The target was an HTH luxR-type domain-containing protein from unclassified Acidobacteriota, possibly a single domain of it.

Target sequence: MERNQPGALNLESVTRKFRLTKRETETVKLLLQDLSTKQIASRMDISPNTAKAFLRSVMIKVGAENRTGIIARLLQASKAMNGEGLL

Starting antibody Fv, with heavy (H:) and light (L:) chains each numbered sequentially: VH: QVQLVQSGAEVKKPGSSVKVSCKASGGTIEYDFLGWVRQAPGQGLEWVGSVVARNGIANYARKFQGRVTITADKSSNIAYMELTSLRFEDTAVYYCARINIDSDEPSTKSDDGFNLVWGQGTTVTVSS VL: QSALTQPPSASGSPGQSVTISCTGTYNDIDDEQDISWYQQHAGKVPKLMIFENKRRPSGVPDRFSGSKSGNTASLTVSGLQAEDEADYYCSSLDADDFIYVFGGGTKLTVL

Structure prediction before any mutation:
């Protein structure tokens, strides 16, 4: 039950796989908390325009077309890594 | 840090084409947004277009639509700009630029934002 | 493509302040658009002086300041020095397509 839950996301390994920068990783962490672009911008002390650019950059890196796609790609990659014996 | 080194100066005739290269060193361009800016003698900076190296999607300024092609070869770490049907007014320095949106330094938030990391420029002269 | 309008020239004496304007057409400069300012000395690559309307990169002196109000952004250079003589460009970026728009440039002369 717990092994296949979304809460098993290995963000450290997945961010390394996709070569996310520190700020892109911070953006992803906030996105996973279901924050809006404006909320992400406020938490990171950047403009909303810059937050949109970080989200766009993450989409390019993970191969997603939208915000929901980012989450799906990260979960997909994390499950593949867990299947390889992430213990 | 990624550094951009461009191909050498070119002299072209009107009606011909030019292809300028921009080689990145110190890192891969696979995940980068690479742009081109030109500057005619005594004039201002002018955006030409950009490409996303990973997927090859390019966007061009309206003025250049139909005459410019911007590409990237992520395996060789080289971006290209080709401009066709050259005119005398295309004489300019052509800069490639990496669009940078964050600082990799953990302690400096002040550098987050859109900026351009510039190549050295390539002079293209169109003369008969 | 949207235009950003700058005065073609500006001047001031050493120690004075000079303000350079950058005005957009339609919604080129709105609440979600950020303005950057670049300094270019003759024969050199442009250098970022201001981003996000008012923020300075590390190493840029605090006598360079930026602001934005409505459809107009401003760069103020205070305590004017001889080395401030250069061309100054404002720019904005469309974050959706990563397309830059540059102003026409302002030649700053130090008298």
């Amino acid at each position: 039950m717990e092994r296949n839950q979304p809460g098993a996301l290995n963000l450290e390994s997945v961010t390394r796989k996709f070569r996310l920068t520190k700020r892109e990783t911070e953006t992803v962490k906030l996105l996973l908390q279901d924050l809006s672009t404006k909320q992400i911008a406020s938490r990171m002390d950047i403009s909303p325009n810059t937050a949109k650019a970080f989200l766009r950059s993450v989409m390019i890196k993970v191969g997603a077309e939208n915000r929901t796609g980012i989450i799906a790609r990260l979960l997909q990659a994390s499950k593949a890594m867990n299947g390889e014996g992430l213990l | 840090q990624v550094q951009l080194v461009q191909s050498g100066a070119e002299v072209k005739k009107p009606g011909s084409s030019v292809k300028v290269s921009c080689k990145a060193s110190g890192g891969t361009i696979e995940y980068d947004f690479l742009g081109w800016v030109r500057q005619a003698p005594g004039q201002g900076l002018e955006w030409v277009g950009s490409v996303v190296a990973r997927n090859g999607i390019a966007n061009y300024a309206r003025k250049f639509q139909g005459r410019v092609t911007i590409t990237a070869d992520k395996s060789s770490n080289i971006a290209y700009m080709e401009l066709t049907s050259l005119r005398f007014e295309d004489t300019a320095v052509y800069y490639c630029a990496r669009i940078n949106i964050d600082s990799d330094e953990p302690s400096t938030k002040s550098d987050d934002g859109f900026n351009l990391v510039w190549g050295q420029g390539t002079t293209v002269t169109v003369s008969s | 493509q949207s235009a950003l309008t700058q005065p073609p020239s500006a001047s001031g004496s050493p120690g004075q302040s000079v303000t350079i304007s950058c005005t957009g057409t339609y919604n080129d400069i709105d609440d979600e658009q950020d303005i950057s300012w670049y300094q270019q000395h003759a024969g050199k690559v442009p250098k970022l002086m201001i981003f996000e309307n008012k923020r300075r990169p590390s190493g840029v002196p605090d006598r360079f300041s930026g602001s934005k109000s409505g459809n107009t952004a401003s760069l103020t250079v205070s305590g004017l020095q001889a080395e401030d003589e250069a061309d100054y460009y404002c720019s904005s970026l469309d974050a959706d397509d990563f397309i830059y728009v540059f102003g026409g440039g302002t030649k700053l002369t130090v008298l």

All structures and effects on binding described here were computed, not measured in a laboratory.

The first variant carried H:N55G in CDR-H2. The starting binder had no reliable pose, so the asparagine's contacts were unknown. The variant was expected to leave the binder about as able to bind the target. Its placement was also uncertain, and the starting design remained the parent sequence.

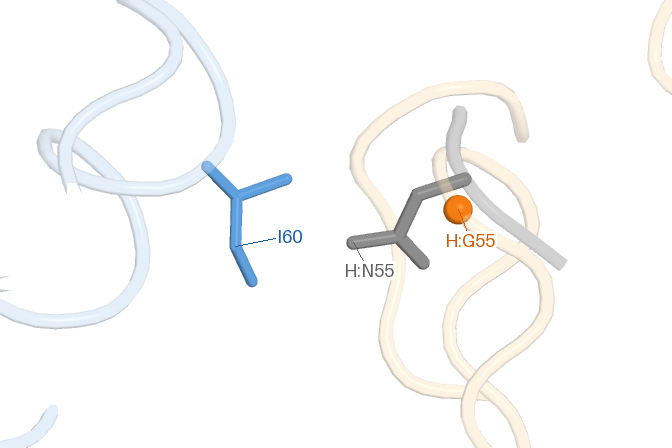
H:N55G near target I60, with the old side chain gray, the new one orange and target residues blue. Dashes in these pictures mark polar contacts in a single prediction; the text counts only contacts that most of the models share.

L:D96Y exchanged a CDR-L3 aspartate, also without known partners, for an aromatic residue. It was predicted to be roughly neutral for binding. The pose stayed unresolved, and the replacement was not kept.

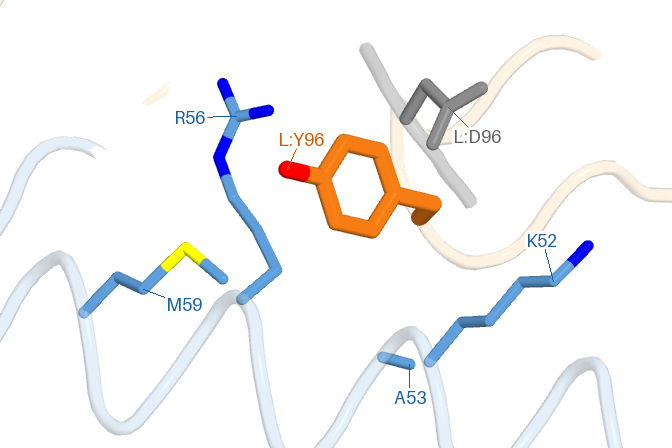
L:D96Y with target K52, A53, R56 and M59.

H:F33S, L:E52T and L:F98K together replaced residues of unknown contacts in CDR-H1, CDR-L2 and CDR-L3. This form was predicted to grip the target less tightly and was dropped. Losing aromatic surface may have hurt, but no single replacement could be blamed.

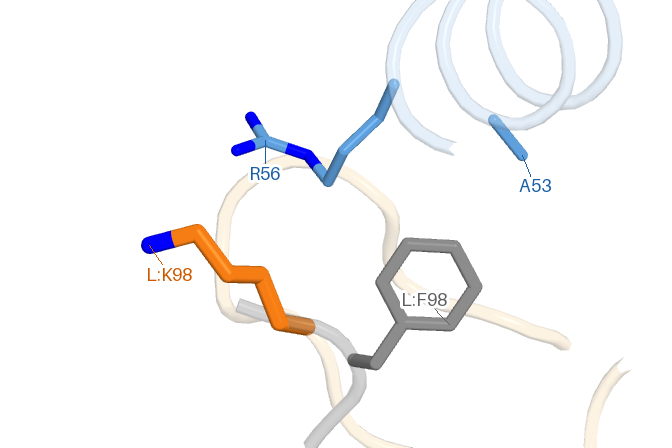
L:F98K with target A53 and R56.

The next variant combined L:E32S in CDR-L1 with L:L93S and L:A95V in CDR-L3, where contacts were likewise undefined. It was expected to leave the binder less able to bind. No dependable pose emerged to explain why, and it was set aside.

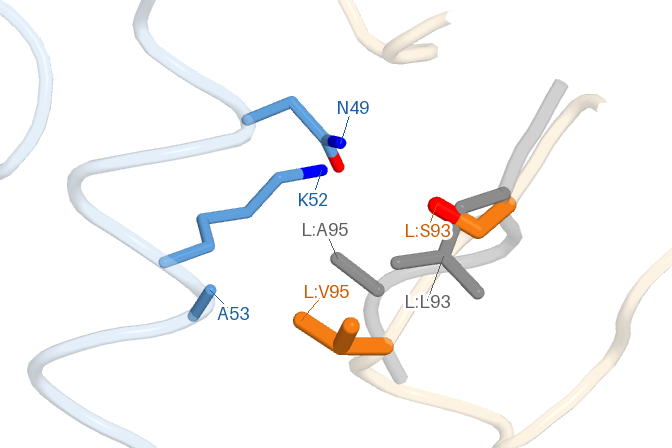
L:A95V and L:L93S with target N49, K52 and A53.

H:Y31L and H:F33Y in CDR-H1 were paired with L:D34E in CDR-L1, again without known partners. The combination was predicted to be detrimental to binding and was discarded. Its pose was uncertain, and the individual effects could not be separated.

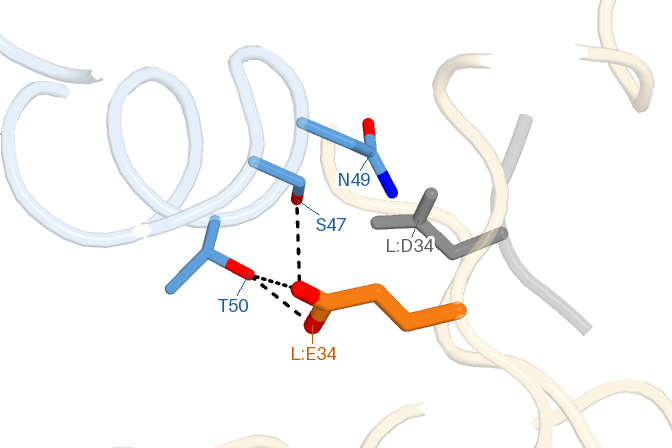
L:D34E with target S47, N49 and T50.

L:D34L then changed that unplaced aspartate alone. This form was expected to hold the target less tightly and was not kept. A small polar group may have been preferred here, though no contacts were available to confirm it.

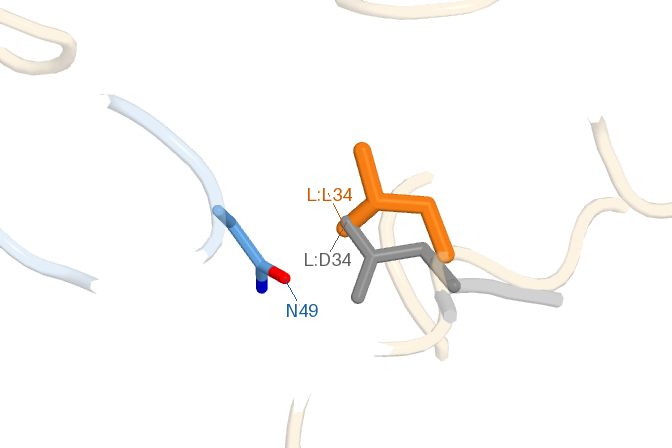
L:D34L near target N49, with the parent overlaid on the variant's pose.

L:L93Q put a polar amide in place of the CDR-L3 leucine, whose partners were still unknown. The variant was predicted to leave the binder less able to bind the target. It gave no trustworthy pose and was dropped.

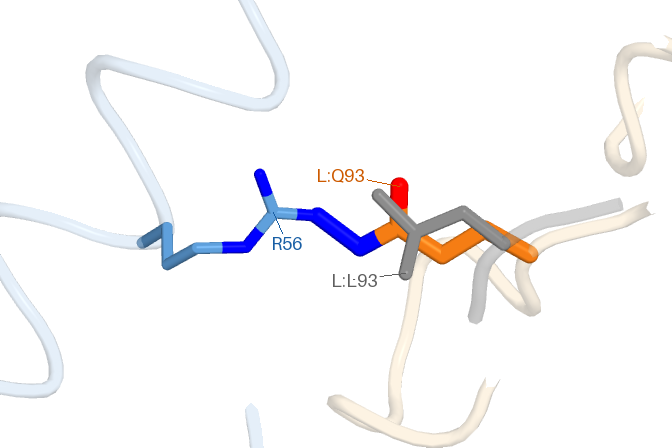
L:L93Q near target R56, with the parent overlaid on the variant's pose.

L:L93A shortened the same leucine to a methyl group. This was predicted to be detrimental to binding, so the leucine stayed. The pose remained unsettled, but the glutamine and alanine results together suggested a need for hydrophobic bulk.

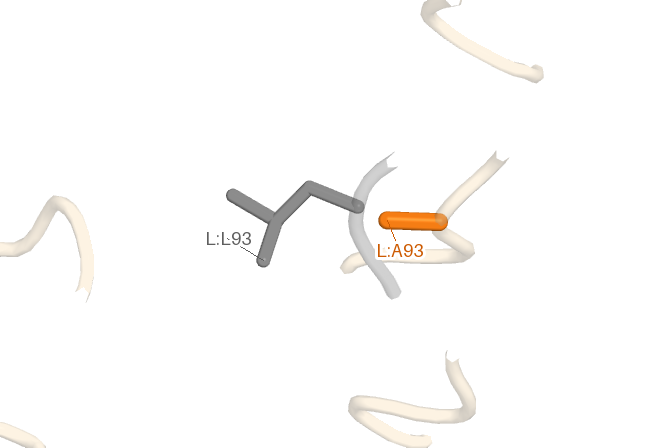
L:L93A, with no target residue close enough to draw.

H:G113K added a long, positive side chain at a CDR-H3 glycine with no assignable contacts. This form was predicted to grip the target more tightly and became the parent sequence. The binder now had a credible pose, in which the lysine just grazed target R23. That contact hardly explained the gain; replacing a flexible glycine may have steadied the loop.

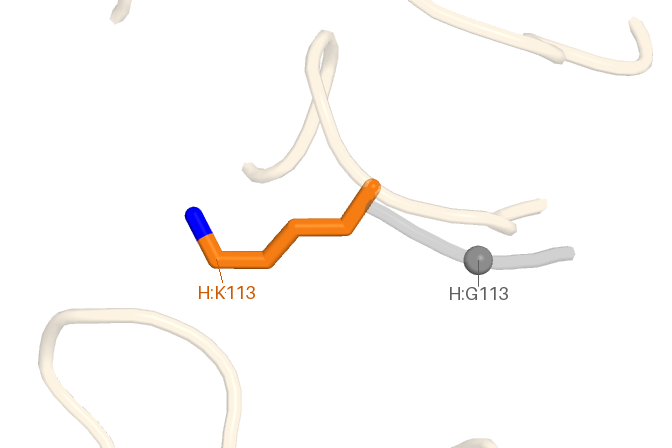
H:G113K, with the parent overlaid on the variant's pose and no target residue close enough to draw.

H:S103Y enlarged a CDR-H3 serine that lightly touched target T21. The variant was expected to leave the binder far less able to bind and was rejected. The pose became unreliable again, perhaps because there was no room for a ring beside T21.

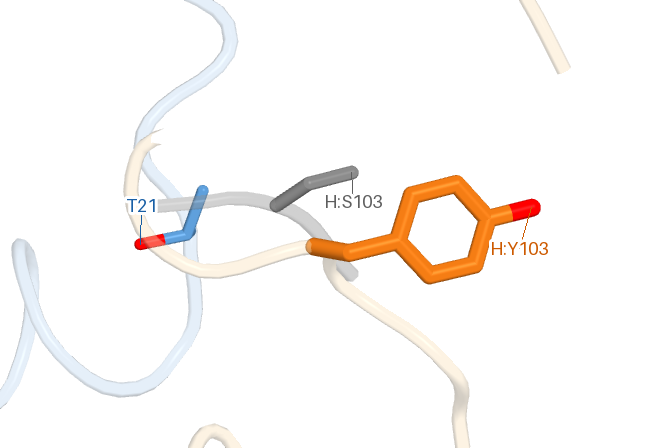
H:S103Y with target T21.

L:Q33E added negative charge at a CDR-L1 glutamine with no consistent target contact. It was predicted to be detrimental to binding and was not kept. The pose was lost, for reasons the contacts did not reveal.

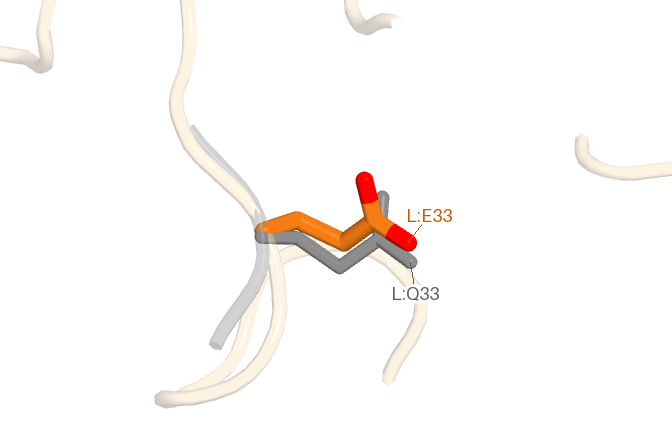
L:Q33E overlaid on the parent's pose, with no target residue close enough to draw.

H:S110D in CDR-H3 came with L:I99L in CDR-L3; neither old residue touched the target steadily. This form was expected to grip more tightly and became the parent sequence. H:D110 formed a salt bridge with target R23 and packed against I46, while L:L99 still made no stable contact. H:R54 left target I60 and hydrogen-bonded to the K61 backbone. Charge pairing with R23 was a plausible reason, although neither replacement was tested alone.

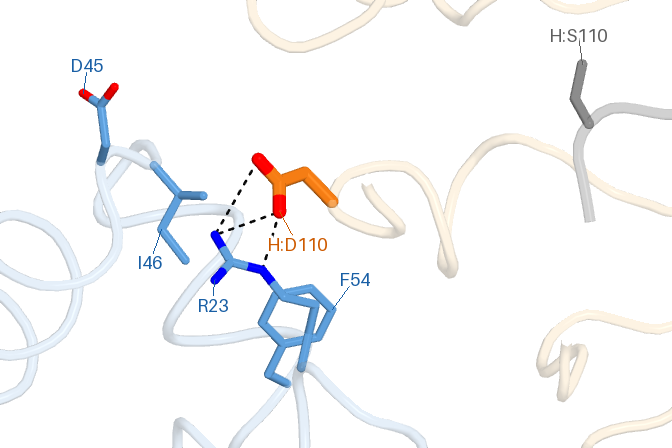
H:S110D with target R23, D45, I46 and F54, the parent overlaid on the variant's pose.

H:N55L, H:D102G and H:K113Y were made together. In the parent, H:N55 had no steady partner, H:D102 in CDR-H3 brushed target R19 and T21, and H:K113 now formed a salt bridge with E24 and lay against A53. The variant was predicted to leave the binder better able to bind, and all three replacements were carried forward. H:L55 packed against target I60 as H:V52 lost that contact, H:G102 only grazed T21, and H:Y113 rested on R23 and F54. H:I101 gained a backbone hydrogen bond to T21, and H:F114 reached F54. Covering the hydrophobic I60 and F54 may have outweighed the lost salt bridge, but the credit belonged to the set.

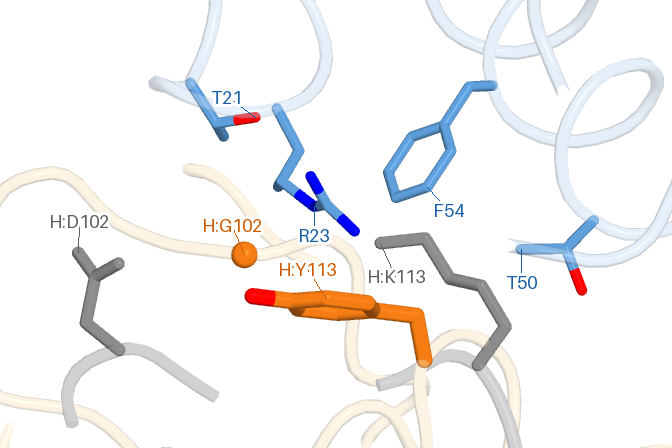
H:K113Y and H:D102G with target T21, R23, T50 and F54, the parent overlaid on the variant's pose.

L:L93F enlarged the leucine, which in this parent only skimmed target N49 and A53. It was predicted to be beneficial for binding and was kept. The ring packed against A53. Elsewhere H:Y31, H:F33 and H:I101 gained packing on target L20, K61 and T21 respectively, while L:E52 lost a hydrogen bond to the S47 backbone. A large nonpolar side chain probably filled the space over the small A53, consistent with the earlier losses from smaller or polar residues.

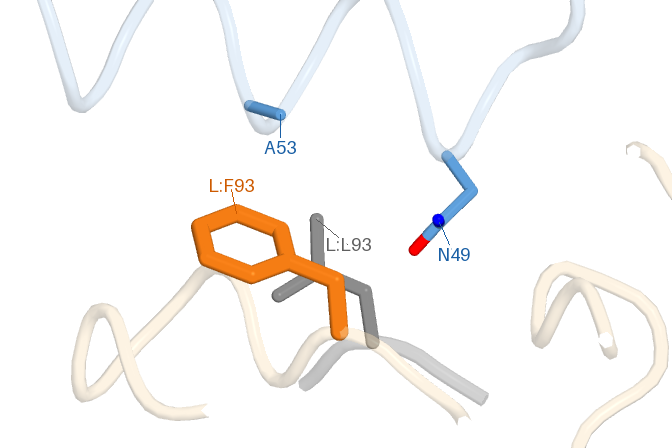
L:L93F with target N49 and A53.

L:R55K exchanged one positive residue for another at a CDR-L2 position without steady contacts. This form was predicted to grip more tightly and was adopted. The lysine made only marginal contact with target D45. H:R54 packed on target F18, hydrogen-bonded to the K61 backbone and no longer sat in a like-charge contact with R19, while H:F114 lost its packing on T50. The benefit may therefore have been indirect.

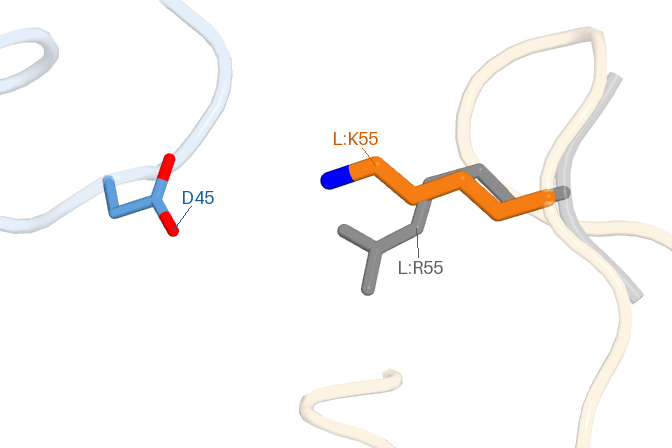
L:R55K with target D45.

This variant was the best overall, with a confidently modelled interface and far better predicted binding than the start. It carried H:N55L, H:D102G, H:S110D, H:G113Y, L:R55K, L:L93F and L:I99L.

Final sequence: VH: QVQLVQSGAEVKKPGSSVKVSCKASGGTIEYDFLGWVRQAPGQGLEWVGSVVARLGIANYARKFQGRVTITADKSSNIAYMELTSLRFEDTAVYYCARINIGSDEPSTKDDDYFNLVWGQGTTVTVSS VL: QSALTQPPSASGSPGQSVTISCTGTYNDIDDEQDISWYQQHAGKVPKLMIFENKKRPSGVPDRFSGSKSGNTASLTVSGLQAEDEADYYCSSFDADDFLYVFGGGTKLTVL

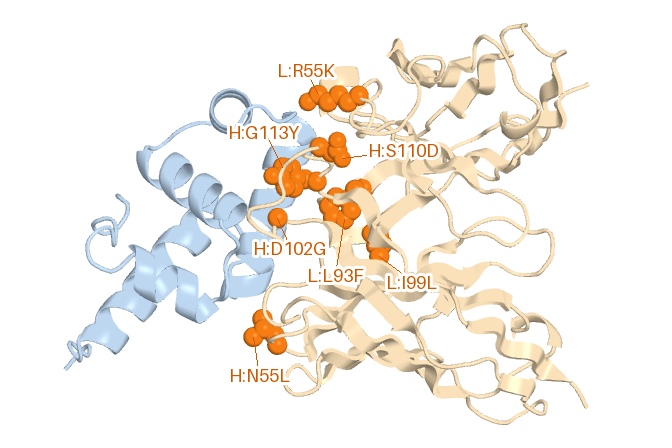
The final complex, with the target pale blue, the binder pale orange and side chains differing from the start as orange spheres.

The predictions favored aromatic and hydrophobic cover over the target's helical face from T50 to K61. H:Y113 packed on target R23, I46, T50 and F54 and hydrogen-bonded to R23. H:F114 covered A53, F54 and S57, and L:F93 and L:A95 also met A53. H:F33, H:L55 and L:F98 shared the stretch around R56, S57, I60 and K61.

Around this core, the modelled interface favored matched polar groups. Acidic H:E30 and L:D96 paired with target R19 and K52, although replacing L:D96 had been about neutral in the starting binder. L:D34 and L:E52 hydrogen-bonded to S47 and T50. H:Y31 and H:I101 lay along the R19–T21 loop, and H:R54 bonded to the F18 and K61 backbones. The salt bridge from H:D110 did not persist in the final model.

The predictions disfavored a small or polar residue at L:93, leucine at L:34, glutamate at L:33 and, most strongly, a bulky tyrosine at H:103 beside target T21.